Student: The target is a plasmid stabilization system protein from Methylorubrum.

Target sequence: MIVVFTAEAEADLERIGDFIAQDNPRRAVSFVTELVERCLRLAEFPEGFPLVPLYADSGVRRRSYSSYLIFYRVRGERIEILHVMSGVRDWKSLLFPD

Starting nanobody, numbered sequentially: QVQLVESGGGLVQAGGSLRLSCAASGSIALIKTMGWYRQAPGKERELVAAIDFFRRINYADSVKGRFTISRDNAKNTVYLQMNSLKPEDTAVYYCNFELWESIPGKPEREDYWGKGTPVTVSS

In silico complex, binder last:
Amino acid sequence: MIVVFTAEAEADLERIGDFIAQDNPRRAVSFVTELVERCLRLAEFPEGFPLVPLYADSGVRRRSYSSYLIFYRVRGERIEILHVMSGVRDWKSLLFPD
Amino acid sequence: QVQLVESGGGLVQAGGSLRLSCAASGSIALIKTMGWYRQAPGKERELVAAIDFFRRINYADSVKGRFTISRDNAKNTVYLQMNSLKPEDTAVYYCNFELWESIPGKPEREDYWGKGTPVTVSS
């Protein structure tokens, strides 16, 4: 089971790092590293976190870490990291448009 | 199988410029560090420039101010802009991708190397 990051998820991680680095560059590196490690550890328990409520048919799952949400899905032998963003954002419109 | 594909090498006159690029073919995990190394005939392979995910950059002293490294995370591609080229820059240039650990707690790390692209700088 391998973890892969979409282009969107990589861009999300960059934005999180850049935002934190405005005030604390060392914390930006350490926190984004913590997020990446949480994503990689999904390979140990691919279905260990719940499907997004009301969107279970999408197969998208959600894991929280600090104030952030990691959205992912299992596709065969791969875990796809779809997005990483603050839980206060309107993630429903981004992930499930219409 | 993943392969790194370099492009942009060739023959150039001293004072000229070249832009190298290197992209992964196929799916690849999150890349921690992208780098360029070079090996001239009879010499050891040496680091030219490296850039990590956070865009922190390290240059060899011999290329500072002349070369610029950059990366595009969305395309898994690293670039090296080489300006003010000198005959001493003549070498085979290799790209290298260092992956973030694929399985936490495992000591193994996977590096990928390109096959190299020759650069010749004539006087």

All structures and binding effects here are computational predictions, not experimental measurements.

What does F54Q do? The binder's Phe54, in CDR2, rests against target Val29 and Val32.

Tutor: It is predicted to impair binding, and no reliable pose emerges. Polar glutamine probably covers these two helical valines less well than a hydrophobic ring.

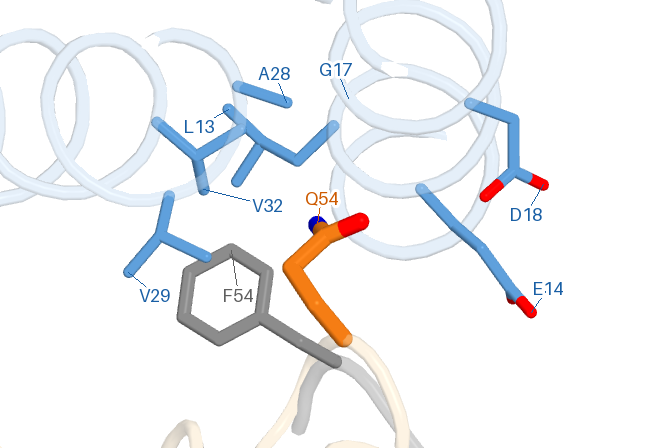
F54Q near target Val29 and Val32, with the old side chain gray, the new one orange and the target blue. Here and below, any dashes link polar atoms that lie close in one sampled model; the discussion ignores those that don't recur across predictions.

Student: What about F54H with S27E and E101V? Binder Ser27 only grazes target Arg78, and Glu101 grazes target Leu40.

Tutor: This variant underperforms in silico, with no dependable placement. Histidine's polarity may suit the valines poorly, though the other mutations could contribute.

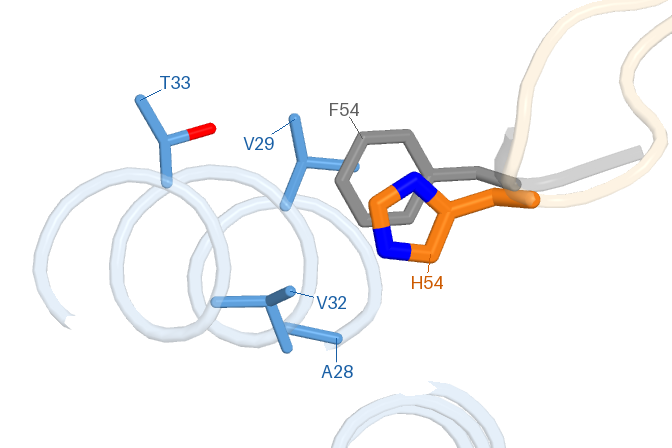
F54H overlaid on the parent pose, near target Val29 and Val32.

Student: And L30I, W100L and E101D? Leu30 in CDR1 touches target Phe5, Glu10 and Val36, while Trp100 in CDR3 lies against target Thr33 and Val36.

Tutor: Together they are predicted to impair binding, leaving the pose uncertain. Reshaping one side chain and shrinking another may loosen the packing around Val36.

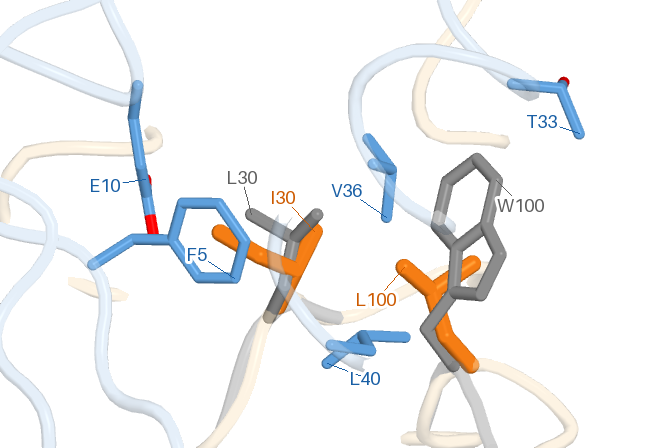
L30I and W100L overlaid on the parent pose, near target Phe5, Val36 and Leu40.

Student: How about L30D with R55I? Arg55 in CDR2 forms salt bridges with target Glu14 and Asp18.

Tutor: The pair underperforms in silico and yields no trustworthy pose. Aspartate would bring negative charge beside Glu10 and a hydrophobic patch, and isoleucine cannot form salt bridges. Either could be responsible.

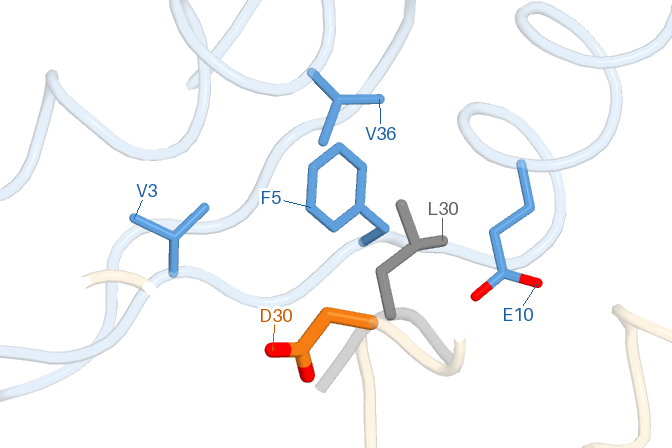
L30D overlaid on the parent pose, near target Phe5, Glu10 and Val36.

Student: What of R56N and P104G? Binder Arg56 brushes target Val29, and Pro104 leans on target Leu40.

Tutor: Predicted binding is essentially unchanged, so the parent sequence stays. Asn56 still brushes Val29, while Gly104 makes no lasting contact, suggesting that the proline's packing is dispensable.

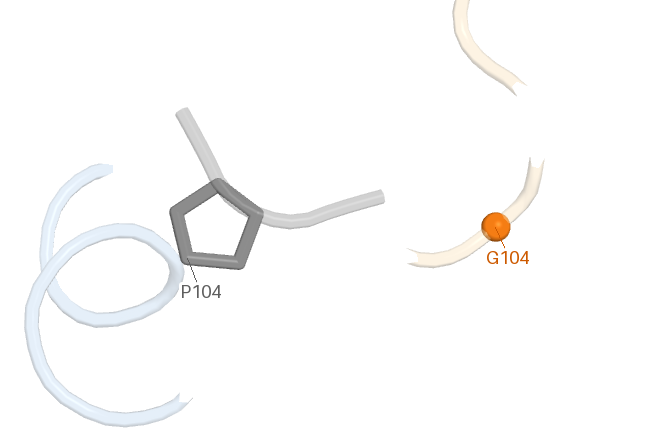
P104G, with the old binder overlaid on the new pose.

Student: Suppose F54W and R55F replace the ring on the valines and the arginine facing the acids.

Tutor: That is predicted to impair binding, with no convincing pose. Tryptophan may be too bulky, or the loss of charge pairing may be enough.

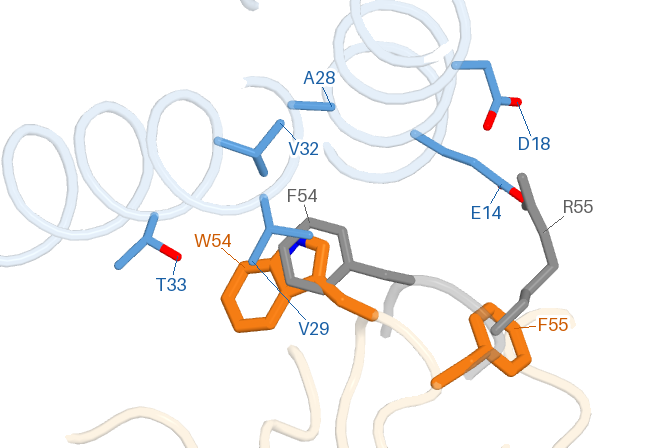
F54W and R55F near target Glu14, Asp18, Val29 and Val32.

Student: W100H and P104S change the residues against target Val36 and Leu40. What follows?

Tutor: The variant underperforms in silico and cannot be placed reliably. Since an earlier variant tolerates losing Pro104, the smaller, more polar ring at 100 is the likelier cause.

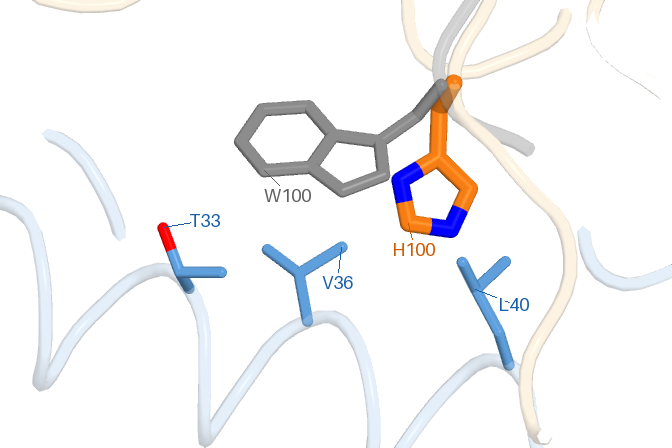
W100H overlaid on the parent pose, near target Thr33, Val36 and Leu40.

Student: And F53L alone? Phe53 in CDR2 sits against target Leu13 and Glu14.

Tutor: It is predicted to impair binding, and the pose becomes uncertain. Hydrophobicity alone seems insufficient; a broad, flat ring may fit this helix better.

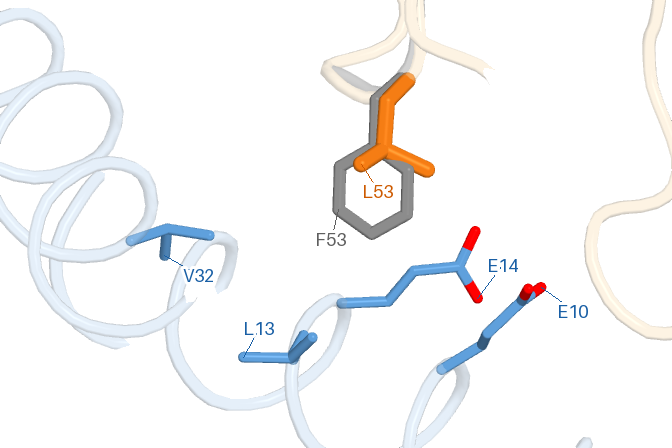
F53L overlaid on the parent pose, near target Leu13 and Glu14.

Student: What about E101T and R109E in CDR3? Glu101 skims target Leu40, and Arg109 has no stable contact.

Tutor: The variant performs comparably in silico and is not kept. Neither new residue holds a contact, so both positions look peripheral.

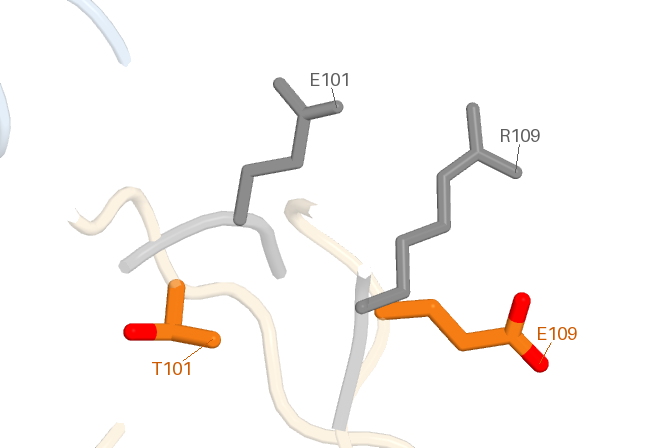
E101T and R109E, with no target residue close enough to draw.

Student: And K32R with S102A? Binder Lys32 makes no steady contact, while Ser102 lightly touches target Leu40.

Tutor: These are predicted to improve binding, and the variant becomes the parent sequence. Arg32 still lacks a contact, and Ala102 touches Leu40 just as lightly. A methyl may suit leucine better than a hydroxyl, but the contacts do not explain the gain.

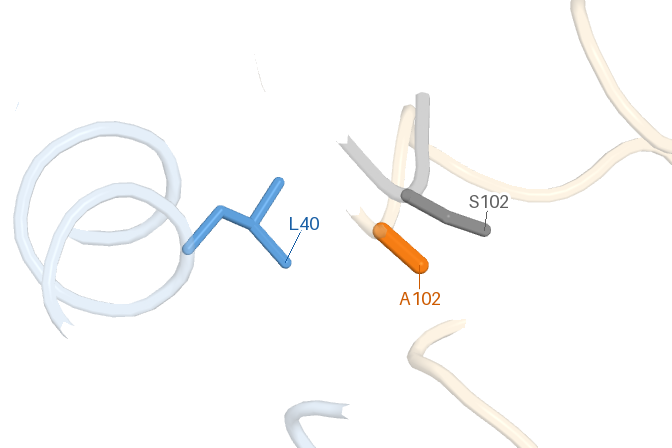
S102A beside target Leu40.

Student: What does P104G do alone? In this parent sequence, Pro104 has no persistent target contact.

Tutor: It outperforms the parent in silico and is carried forward. Gly104 makes no contact either, but Trp100 and Ala102 now pack against target Leu40, and Pro107 against target Glu37, while Arg55 loses its bridge to Glu14. Glycine's flexibility may let CDR3 settle onto the helix. The earlier neutral result involves a different parent and R56N.

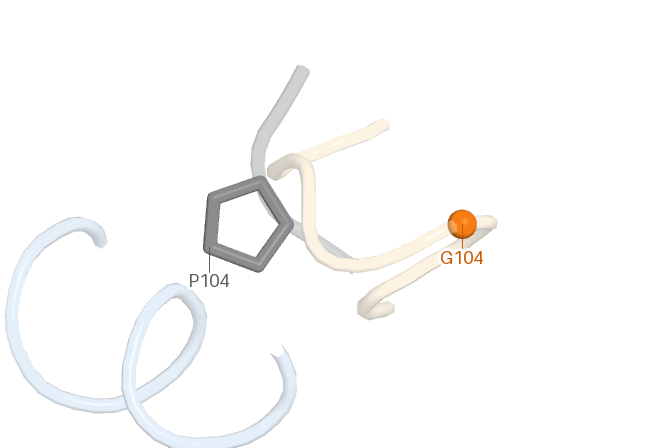
P104G, with the old binder overlaid on the new pose and no target residue nearby.

Student: Consider F53L, R56N and P107F. Phe53 now contacts target Glu10, Leu13 and Glu14; Arg56 contacts Val29; and Pro107 contacts Glu37, Leu40 and Arg41.

Tutor: They are predicted to impair binding greatly, and the nanobody docks differently. Leu53 moves to target Val36, and Asn56 grazes Val3. Phe107 lies across Glu14, Gly17, Asp18, Ala28, Val29 and Val32, hydrogen-bonding through backbone to Asp18. These contacts apparently cannot replace the original arrangement, and no single mutation can be blamed.

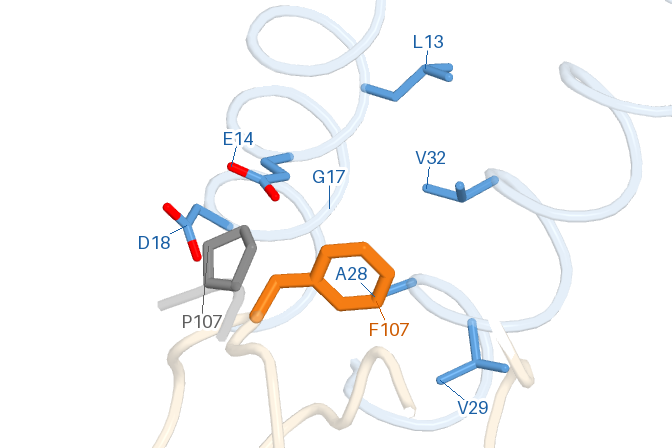
P107F near target Glu14, Asp18, Val29 and Val32, with the old binder overlaid on the new pose.

Student: What if F53H puts a different ring against target Glu10, Leu13 and Glu14?

Tutor: It underperforms by a wide margin in silico, with no credible pose. The smaller, polar ring probably covers Leu13 poorly.

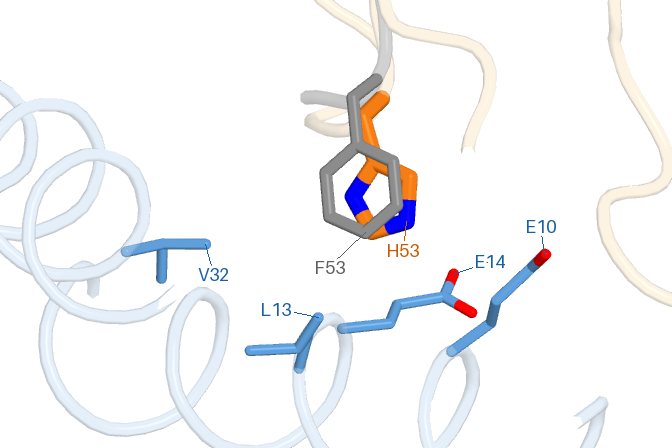
F53H near target Glu10, Leu13 and Glu14.

Student: And F53Y, which adds just a hydroxyl to that phenylalanine?

Tutor: This too is predicted to impair binding severely, leaving no reliable pose. The hydroxyl may be crowded or buried without a partner. With leucine and histidine, it suggests a site selective for both shape and nonpolar character.

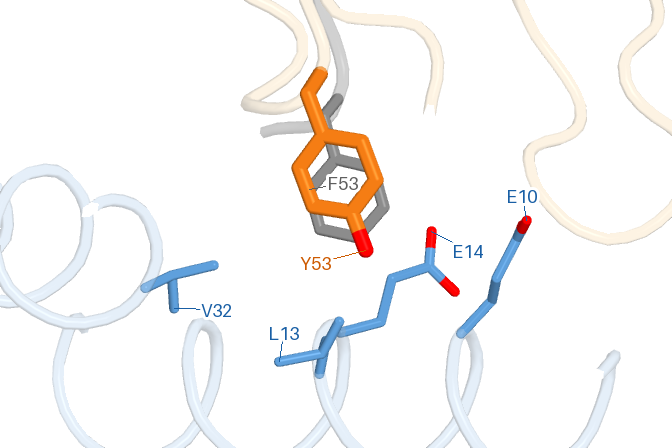
F53Y near target Glu10, Leu13 and Glu14.

Student: What about T33S? The binder's Thr33, in CDR1, has no steady target contact.

Tutor: It is predicted to improve binding and joins the parent sequence. Ser33 has no steady contact either, so any effect is presumably indirect, perhaps through loop shape.

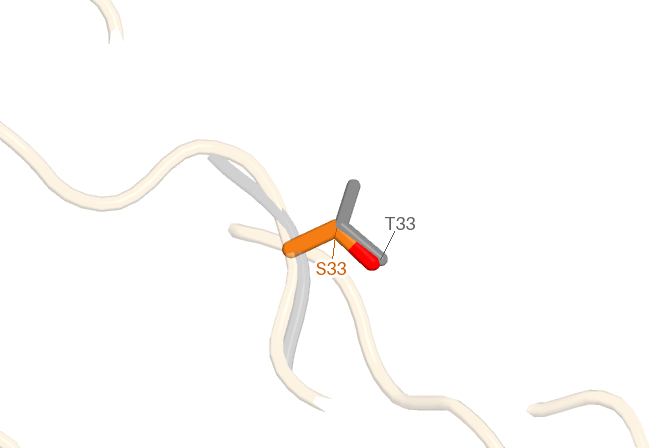
Binder T33S, with no target residue close enough to draw.

Student: How do A29S, E108Q and D111N fare? Binder Ala29 skims target Val3, Val4 and Phe5, while Glu108 and Asp111 hold no contacts.

Tutor: The variant strongly outperforms the parent in silico and replaces it. Ser29 hydrogen-bonds to the backbone of Val3, on a target strand. Framework Arg71 gains a salt bridge to target Glu14, while Trp100 leaves Leu40. Gln108 and Asn111 make no steady contact, but removing two negative charges may ease the approach to an acidic surface. The credit cannot be divided among the three.

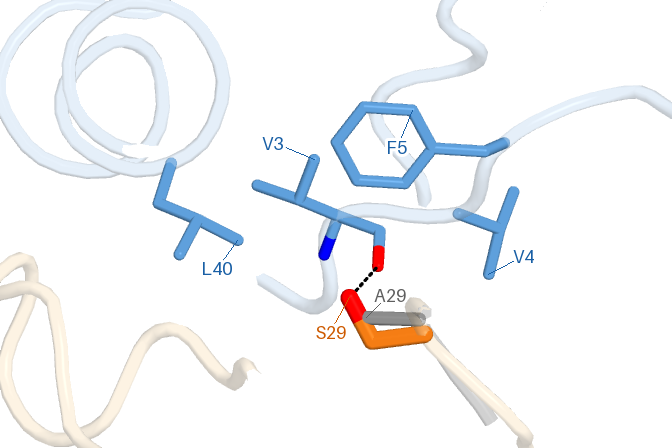
A29S near target Val3, Val4 and Phe5.

Student: And S29K, replacing the serine that bonds to target Val3?

Tutor: It is predicted to impair binding sharply, with no dependable pose. Lysine lacks the hydroxyl and is probably too long to fit against the strand.

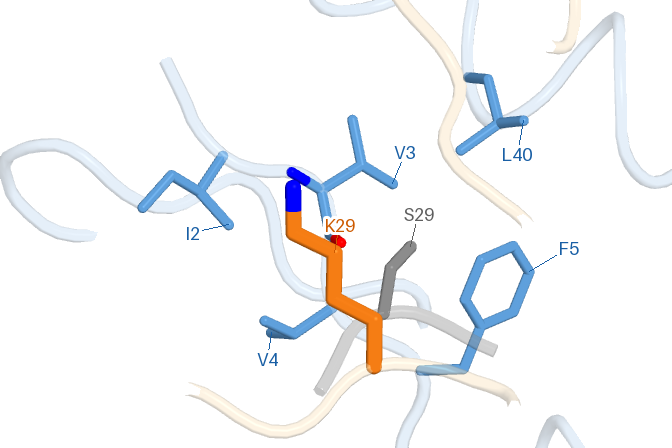
S29K overlaid on the parent pose, near target Val3, Val4 and Phe5.

Student: Which design is best overall?

Tutor: The one carrying A29S, K32R, T33S, S102A, P104G, E108Q and D111N. It far outperforms the start in silico, and its interface is predicted with confidence.

Final sequence: QVQLVESGGGLVQAGGSLRLSCAASGSISLIRSMGWYRQAPGKERELVAAIDFFRRINYADSVKGRFTISRDNAKNTVYLQMNSLKPEDTAVYYCNFELWEAIGGKPQRENYWGKGTPVTVSS

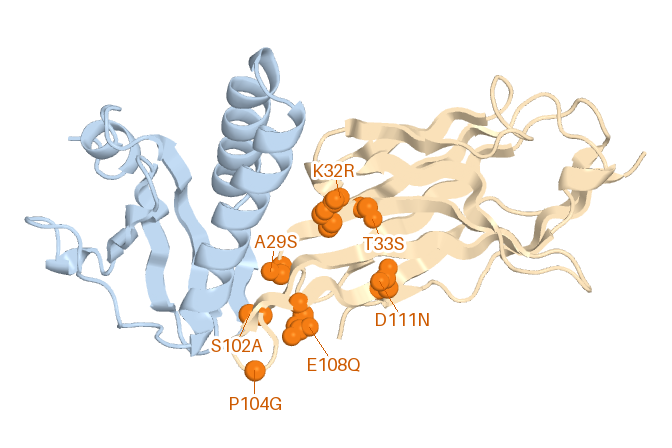
The final complex, with the target pale blue, the binder pale orange and mutated side chains as orange spheres.

Student: What does this target want from a binder?

Tutor: The predictions favor hydrophobic coverage, mostly of its helices: binder Phe53 on target Leu13 and Glu14, Phe54 on Val29 and Val32, Leu30 on Phe5, Glu10 and Val36, and Trp100 on Val36. In CDR3, Ala102 covers Leu40 and Pro107 spans Glu37, Leu40 and Arg41, seemingly helped by a flexible Gly104.

They also favor polar partners around that core. Small Ser29 bonds to the target's Val3 backbone, Arg55 pairs with Glu14 and Asp18, and framework Arg71 and Asn73 also engage Glu14.

They argue against leucine, histidine or tyrosine at binder position 53, glutamine at 54 and lysine at 29. Replacing Leu30, Arg55, Trp100 or Pro107 also looks risky, though that evidence comes only from combined mutations.